# Shaping an antibody Fv against a DUF2124 domain

A helical phenylalanine, flanked by a proline and a threonine, is the landmark of this site on a DUF2124 domain-containing protein from Candidatus Methanosuratincola. The binder was an antibody Fv. Every structure and binding outcome here was predicted computationally, and none was measured in an assay.

Target: MLLESKVEVKGLSGLSKSFRAAVESIGKEGDMLFVGSPFTCLPFAEFLSYGIRDFPLKPFFMPSSEASKIREIVKDEGYGYQLGKLKAGTDYRIVTLLGGLAIPKYGVPPKVLKEAIDSLPGKKDKVAVCFQGSLRSPEWTNTFQFKYLIDTDLTVAME

Starting Fv: VH: EVQLVESGGGLVQPGGSLRLSCAASGFSIDESSMHWVRQAPGKGLEWVAGILKEFDETYYADSVKGRFTISADTSKNTAYLQMNSLRAEDTAVYYCARSGGLSNWYLAYWGQGTLVTVSS VL: DIQMTQSPSSLSASVGDRVTITCRASQFVFSILLAWYQQKPGKAPKLLIYGASNLASGVPSRFSGSGSGTDFTLTISSLQPEDFATYYCQQWFGGEITFGQGTKVEIK

Co-folded model of the target and the binder:
Amino acid sequence: MLLESKVEVKGLSGLSKSFRAAVESIGKEGDMLFVGSPFTCLPFAEFLSYGIRDFPLKPFFMPSSEASKIREIVKDEGYGYQLGKLKAGTDYRIVTLLGGLAIPKYGVPPKVLKEAIDSLPGKKDKVAVCFQGSLRSPEWTNTFQFKYLIDTDLTVAME
Amino acid sequence: EVQLVESGGGLVQPGGSLRLSCAASGFSIDESSMHWVRQAPGKGLEWVAGILKEFDETYYADSVKGRFTISADTSKNTAYLQMNSLRAEDTAVYYCARSGGLSNWYLAYWGQGTLVTVSS
Amino acid sequence: DIQMTQSPSSLSASVGDRVTITCRASQFVFSILLAWYQQKPGKAPKLLIYGASNLASGVPSRFSGSGSGTDFTLTISSLQPEDFATYYCQQWFGGEITFGQGTKVEIK
Repeated sequence: MLLESKVEVKGLSGLSKSFRAAVESIGKEGDMLFVGSPFTCLPFAEFLSYGIRDFPLKPFFMPSSEASKIREIVKDEGYGYQLGKLKAGTDYRIVTLLGGLAIPKYGVPPKVLKEAIDSLPGKKDKVAVCFQGSLRSPEWTNTFQFKYLIDTDLTVAME
Repeated sequence: EVQLVESGGGLVQPGGSLRLSCAASGFSIDESSMHWVRQAPGKGLEWVAGILKEFDETYYADSVKGRFTISADTSKNTAYLQMNSLRAEDTAVYYCARSGGLSNWYLAYWGQGTLVTVSS
Repeated sequence: DIQMTQSPSSLSASVGDRVTITCRASQFVFSILLAWYQQKPGKAPKLLIYGASNLASGVPSRFSGSGSGTDFTLTISSLQPEDFATYYCQQWFGGEITFGQGTKVEIK
């Protein structure tokens, strides 16, 4: 059983640093697959890709469980990283699940997602990047063996 | 030049239906998300619906869910808003808007708006 | 649902004044998901600021944005006559898009 590590971080700087450390611990070569709902998760996939831009990992995005719609994430001079053309990786070293997958309006059943990911090539070590604990529930942690779970602190003061 | 032109607004009775169109030029509508944002007279902006055609995904504000349907026809480069079971509170100027790309959620381009009046 | 509350709802200021508008979210919002819009009477909104602090194309440098978490600020460093407008913040987090209620800036 692979070791699971959970890190609670503050702000975008803490998120980027923690993600970078997790990737460095797992491996910096091969392909990175970000998995999320396009509407909620793409900005974070691009932000995280920028934070590891000096690693030889090549980033890709899978919308929900739709493996046929995987796109590369590419650098754009005007806006940093953006989605490129339809193109799948050939050796996914790391699969990063983004918290938008657990939002009820846009969620994907964990078992359906696991089947889609299992069909893809590579070692596929799992990382979770959560907001408000969205991937901490048993339905996610029982379905996926996360090597790292990074949960961003979303504290709001009570009035 | 990116241009968005809305059409199909008008006067309709409560319970009626209306279809809005947003004709796009200067870009392909599958290169970004397309949105409808409305503004009631004297009021602020309210997002209504969005479509990310590249991923076949649609999104709705709770106030219109079940009554409105957003769609897109890439061959005509046009987005649509089918509005059913219209209510007086749906009276507004309806703007079509486009994000900056597939991964941008900022509404970088806006049409001129089309007025929908729901009145008996 | 995330609510965005702007302050003030309206203000009057003189040409040359520094104007500050705030937007408070009911929940944490990442700055990369926050935008500001300007709307002049009878016109469609126009994007001013994206990612909380980045100027959109063609926007004068007197406009700036800042903030993180729940508190975001739009600043006009030296108000010009053409800045008479209503300003809206907008967020995208948790799969919903919401606007603030708007801040009307009147010059006088």

Numbering is sequential along each chain. Binder residues are marked heavy or light; unmarked contact partners belong to the target.

## 1. Light F28W

Light F28, in CDR-L1, rested against target L154. The tryptophan variant was predicted to perform worse than the starting design. It had no reliable pose, so poor accommodation of the larger ring is only a guess.

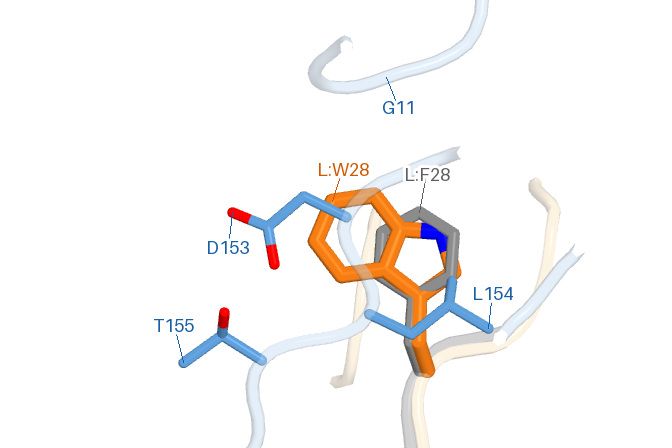
Light F28W laid onto the earlier pose near target G11, D153, L154 and T155, with the old side chain gray, the new one orange and the target blue. In every panel, a dashed line is a polar contact in that particular model; the discussion ignores those that don't recur across predictions.

## 2. Light F30Y+Y50L

Light F30 lay among target L12, F44, F131, T152 and L154, while light Y50, in the framework, touched Y79. The computed outcome was a loss of binding. The complex could not be placed with confidence. A hydroxyl may be unwelcome in that hydrophobic patch, but neither swap can be singled out.

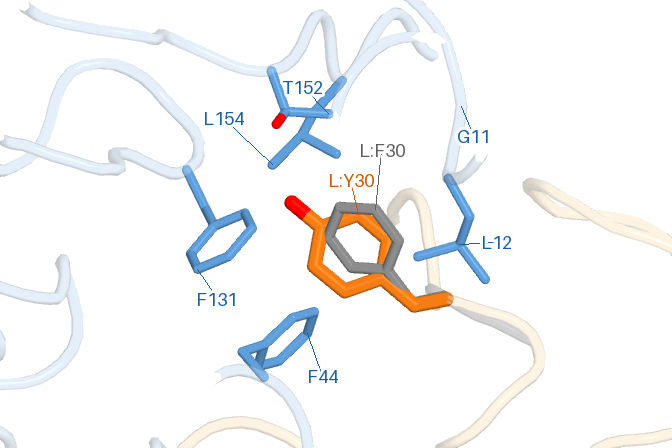
Light F30Y laid onto the earlier pose near target L12, F44, F131 and L154.

## 3. Light F28Y+W92E

This candidate changed light F28, against target L154, and light W92, which met F39 from CDR-L3. Compared with the starting design, it came out negative for predicted binding. The pose was again uncertain. Putting a charge beside F39 could be costly, though the tyrosine may share responsibility.

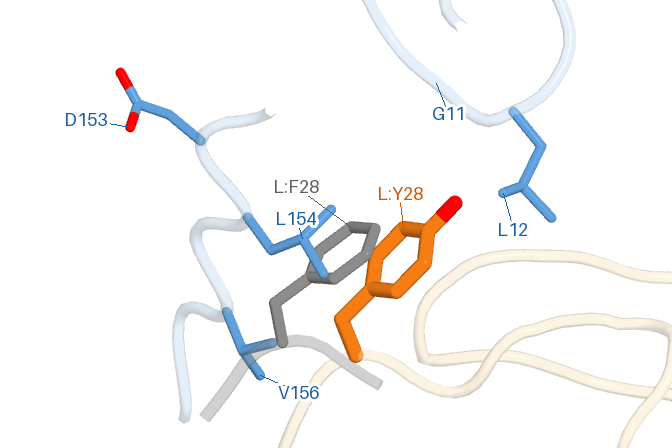
Light F28Y near target G11, L12, L154 and V156.

## 4. Heavy Y59R+G100I

Heavy Y59, in CDR-H2, leaned on target F39 and Y106; heavy G100, in CDR-H3, made no lasting contact. The bottom line was greatly improved predicted binding, and both swaps were carried forward.

The arginine kept the tyrosine's partners, the isoleucine reached Y79, and heavy E57 now touched F39. Arginine can lie flat against aromatic rings, and isoleucine adds hydrophobic surface that glycine lacks. This candidate alone could not divide the credit.

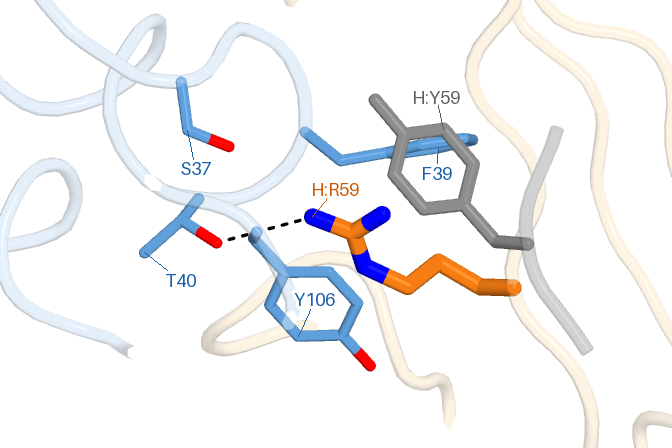
Heavy Y59R near target S37, F39, T40 and Y106.

## 5. Heavy E57D

Heavy E57, in CDR-H2, touched target P38 and F39 and hydrogen-bonded to S37 and the F39 backbone. Our calculations indicated that aspartate favored complex formation, making this the best design so far.

It gave up S37 and P38 but kept the backbone bond and the F39 contact, and heavy S33 also came against F39. The shorter side chain may hold the same bond with less flexibility to lose.

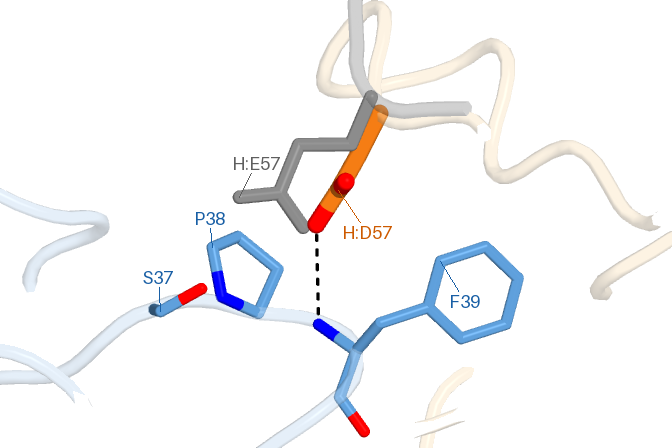
Heavy E57D near target S37, P38 and F39.

## 6. Heavy L102Y

Heavy L102, in CDR-H3, sat against target L83. The tyrosine variant performed worse in prediction than the best design so far.

It kept L83 and added a hydrogen bond and packing with R71, but heavy W105 lost P43 and heavy S103 lost its packing against E46. The larger ring may have disturbed the loop, although other contacts formed and the cause is unclear.

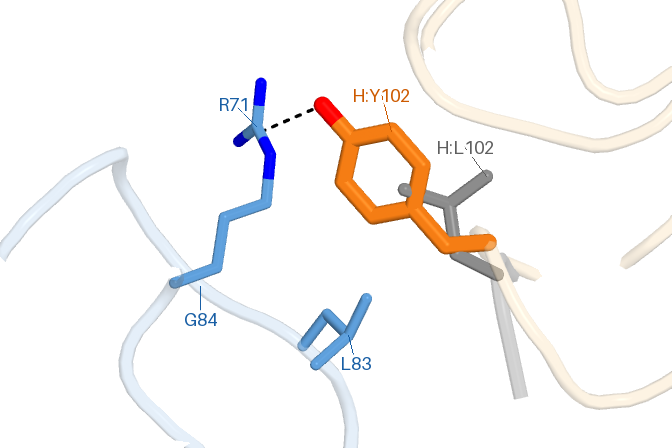
Heavy L102Y near target R71, L83 and G84.

## 7. Light G94L

Light G94, in CDR-L3, only grazed target F39 and T40. The predicted outcome was a gain in binding, and the swap was kept in the best design so far.

Leucine settled against T40 and F44, probably filling hydrophobic space that glycine had left open. Contacts changed elsewhere too, with heavy S103 gaining a hydrogen bond to the L83 backbone.

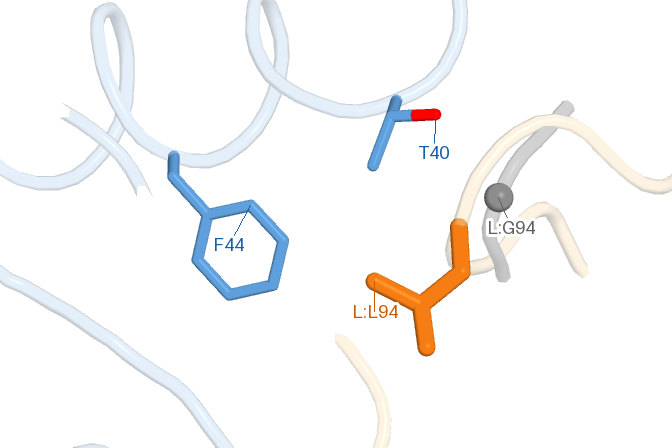
Light G94L near target T40 and F44.

## 8. Heavy D57T

Heavy D57 touched target F39 and hydrogen-bonded to its backbone. Set against the best design so far, threonine was computed to be strongly negative for binding.

It still touched F39, but the bond disappeared. Heavy S33 and H35 lost F39, and heavy R59 lost a hydrogen bond it had by then formed with T40. Both acidic residues had made the backbone bond, suggesting that this position needs a carboxylate.

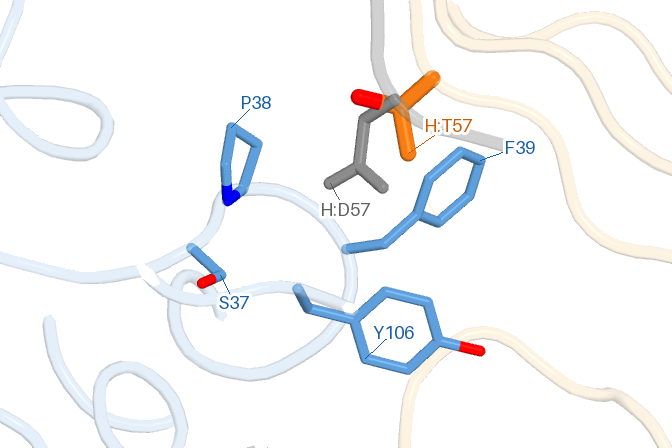
Heavy D57T near target S37, P38, F39 and Y106.

## 9. Heavy E54T+R59K

Heavy E54, in CDR-H2, formed a salt bridge with target R71 and a backbone hydrogen bond to K69. Heavy R59 touched F39 and Y106 and bonded to T40. On balance, the prediction was poorer binding.

Threonine merely brushed K69 and R71, and lysine retained only F39. Losing either the salt bridge or arginine's flat, hydrogen-bonding tip could explain the result.

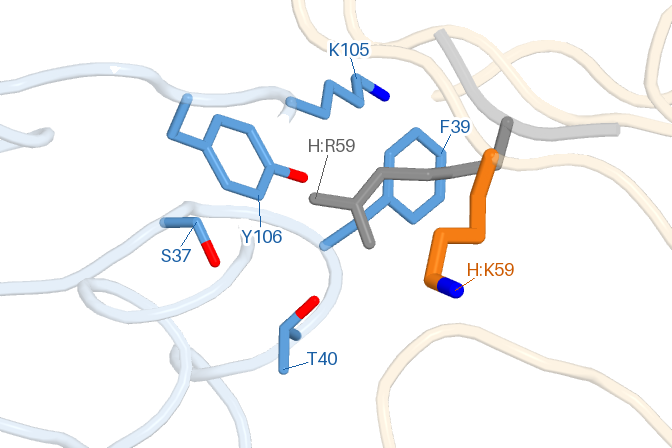
Heavy R59K near target F39, T40 and Y106.

## 10. Heavy L52S

Heavy L52, in CDR-H2, lay against target F39. The calculations indicated that serine strongly disfavored complex formation.

Serine still reached F39, but the pose shifted. Heavy H35 lost F39, and heavy D57 and R59 lost their bonds to the F39 backbone and T40. Leucine's shape probably seats the target ring so that its neighbors can engage.

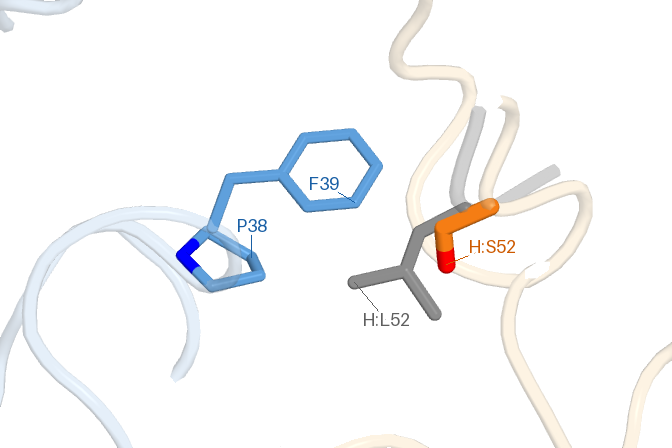
Heavy L52S near target P38 and F39.

## 11. Heavy L52E+R59K

Both heavy L52 and R59 touched target F39, and the arginine also engaged Y106 and T40. This variant was predicted to perform far worse than the best design so far. No dependable pose emerged. A charge in place of a hydrophobic contact is a plausible liability, but its effect cannot be separated from the lysine's.

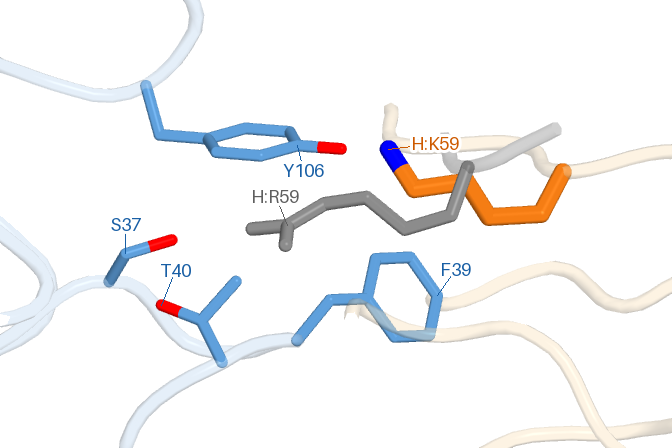
Heavy R59K near target S37, F39, T40 and Y106.

## 12. Light G95A

Light G95, in CDR-L3, shared a backbone-to-backbone hydrogen bond with target F39. The modelled outcome was a large loss of binding.

Alanine touched F39 without making that bond, and light F28 lost its own backbone bond with L154. Even a methyl group may prevent the close approach or loop conformation that glycine allows.

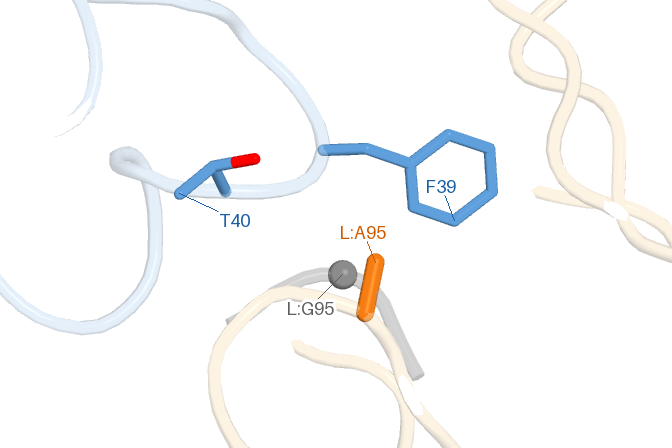
Light G95A near target F39 and T40.

## 13. Light G95N

Here the same glycine, backbone-bonded to target F39, became asparagine. Relative to the best design so far, the computed result was strongly negative for binding.

Asparagine hydrogen-bonded to T40, but the backbone bonds with F39 and L154 were again missing. Since a polar and a nonpolar replacement behaved alike, having a side chain at all seems to be the problem.

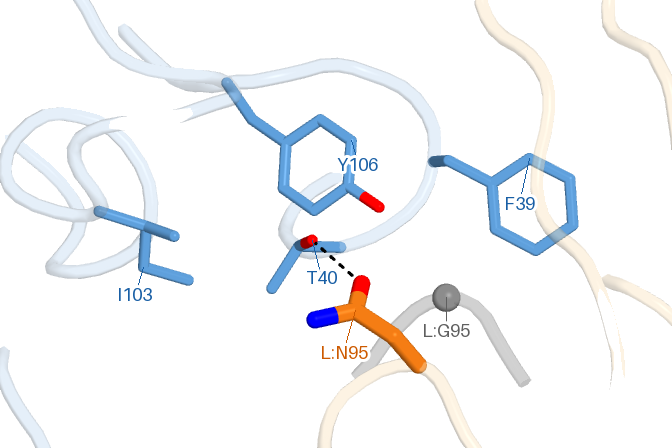
Light G95N near target F39, T40, I103 and Y106.

## 14. Heavy R59Y

This swap restored the original tyrosine in place of heavy R59, which touched target F39 and Y106 and bonded to T40. The verdict was much poorer predicted binding.

Tyrosine kept both aromatic partners but not the T40 bond, and heavy S33 lost F39. Arginine therefore mattered in its own right in this background, probably by combining packing with hydrogen bonding, which lysine had not managed either.

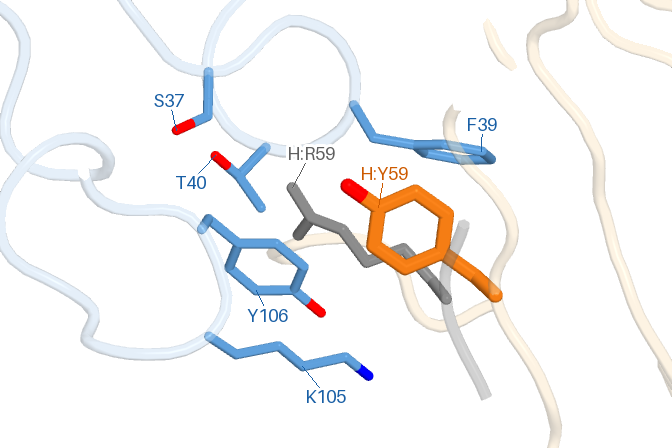
Heavy R59Y near target F39, T40 and Y106.

## 15. Heavy L52F + light Y50F

Heavy L52 touched target F39, while light Y50 lay against Y79 and hydrogen-bonded to the G78 backbone. Our calculations indicated that the pair strongly disfavored complex formation.

Heavy F52 spread across P38, F39 and L42. Light F50 kept Y79 but lost the bond, and light F30 left P43 and F47. Crowding near F39, the missing hydroxyl, or both could be responsible.

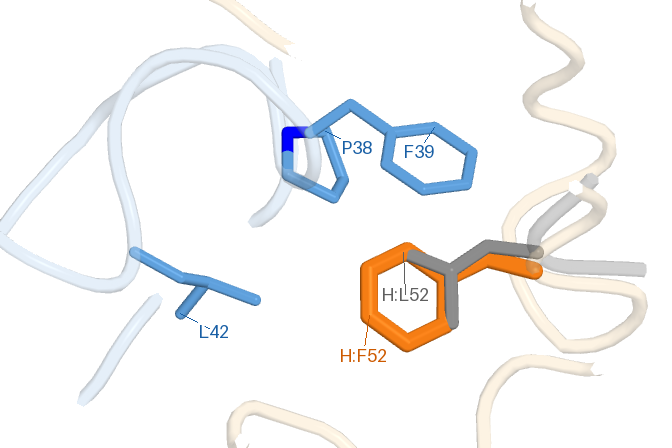
Heavy L52F near target P38, F39 and L42.

## What the target wants

Candidate 7 was best overall, combining heavy E57D+Y59R+G100I with light G94L. Its interface was confidently modelled, and its predicted binding was far better than the starting design's.

Final Fv: VH: EVQLVESGGGLVQPGGSLRLSCAASGFSIDESSMHWVRQAPGKGLEWVAGILKEFDDTRYADSVKGRFTISADTSKNTAYLQMNSLRAEDTAVYYCARSIGLSNWYLAYWGQGTLVTVSS VL: DIQMTQSPSSLSASVGDRVTITCRASQFVFSILLAWYQQKPGKAPKLLIYGASNLASGVPSRFSGSGSGTDFTLTISSLQPEDFATYYCQQWFLGEITFGQGTKVEIK

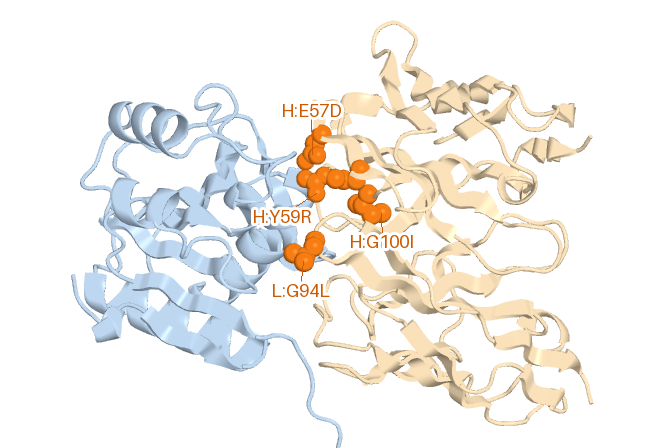
The final complex, with the target pale blue, the binder pale orange and side chains that differ from the start as orange spheres.

The predictions favor a close fit around target F39: leucine at heavy 52, a short carboxylate at heavy 57 for the backbone bond, and arginine at heavy 59 reaching T40 and Y106. From the other chain, they favor leucine at light 94 against T40 and F44, next to glycine at light 95.

Farther out, they favor keeping light F28 against L154 and heavy L102 against L83. Heavy I100 at Y79, heavy E54 at R71, light F30 at F44, light Y50 at G78 and light W92 at F39 also belong to the preferred interface, though none was tested alone.

The predictions argue against a side chain at light 95, larger rings at light 28 or heavy 102, and shrinking heavy 52. Above all, they disfavor giving up the hydrogen bonds to F39 and T40, even when new contacts appear elsewhere.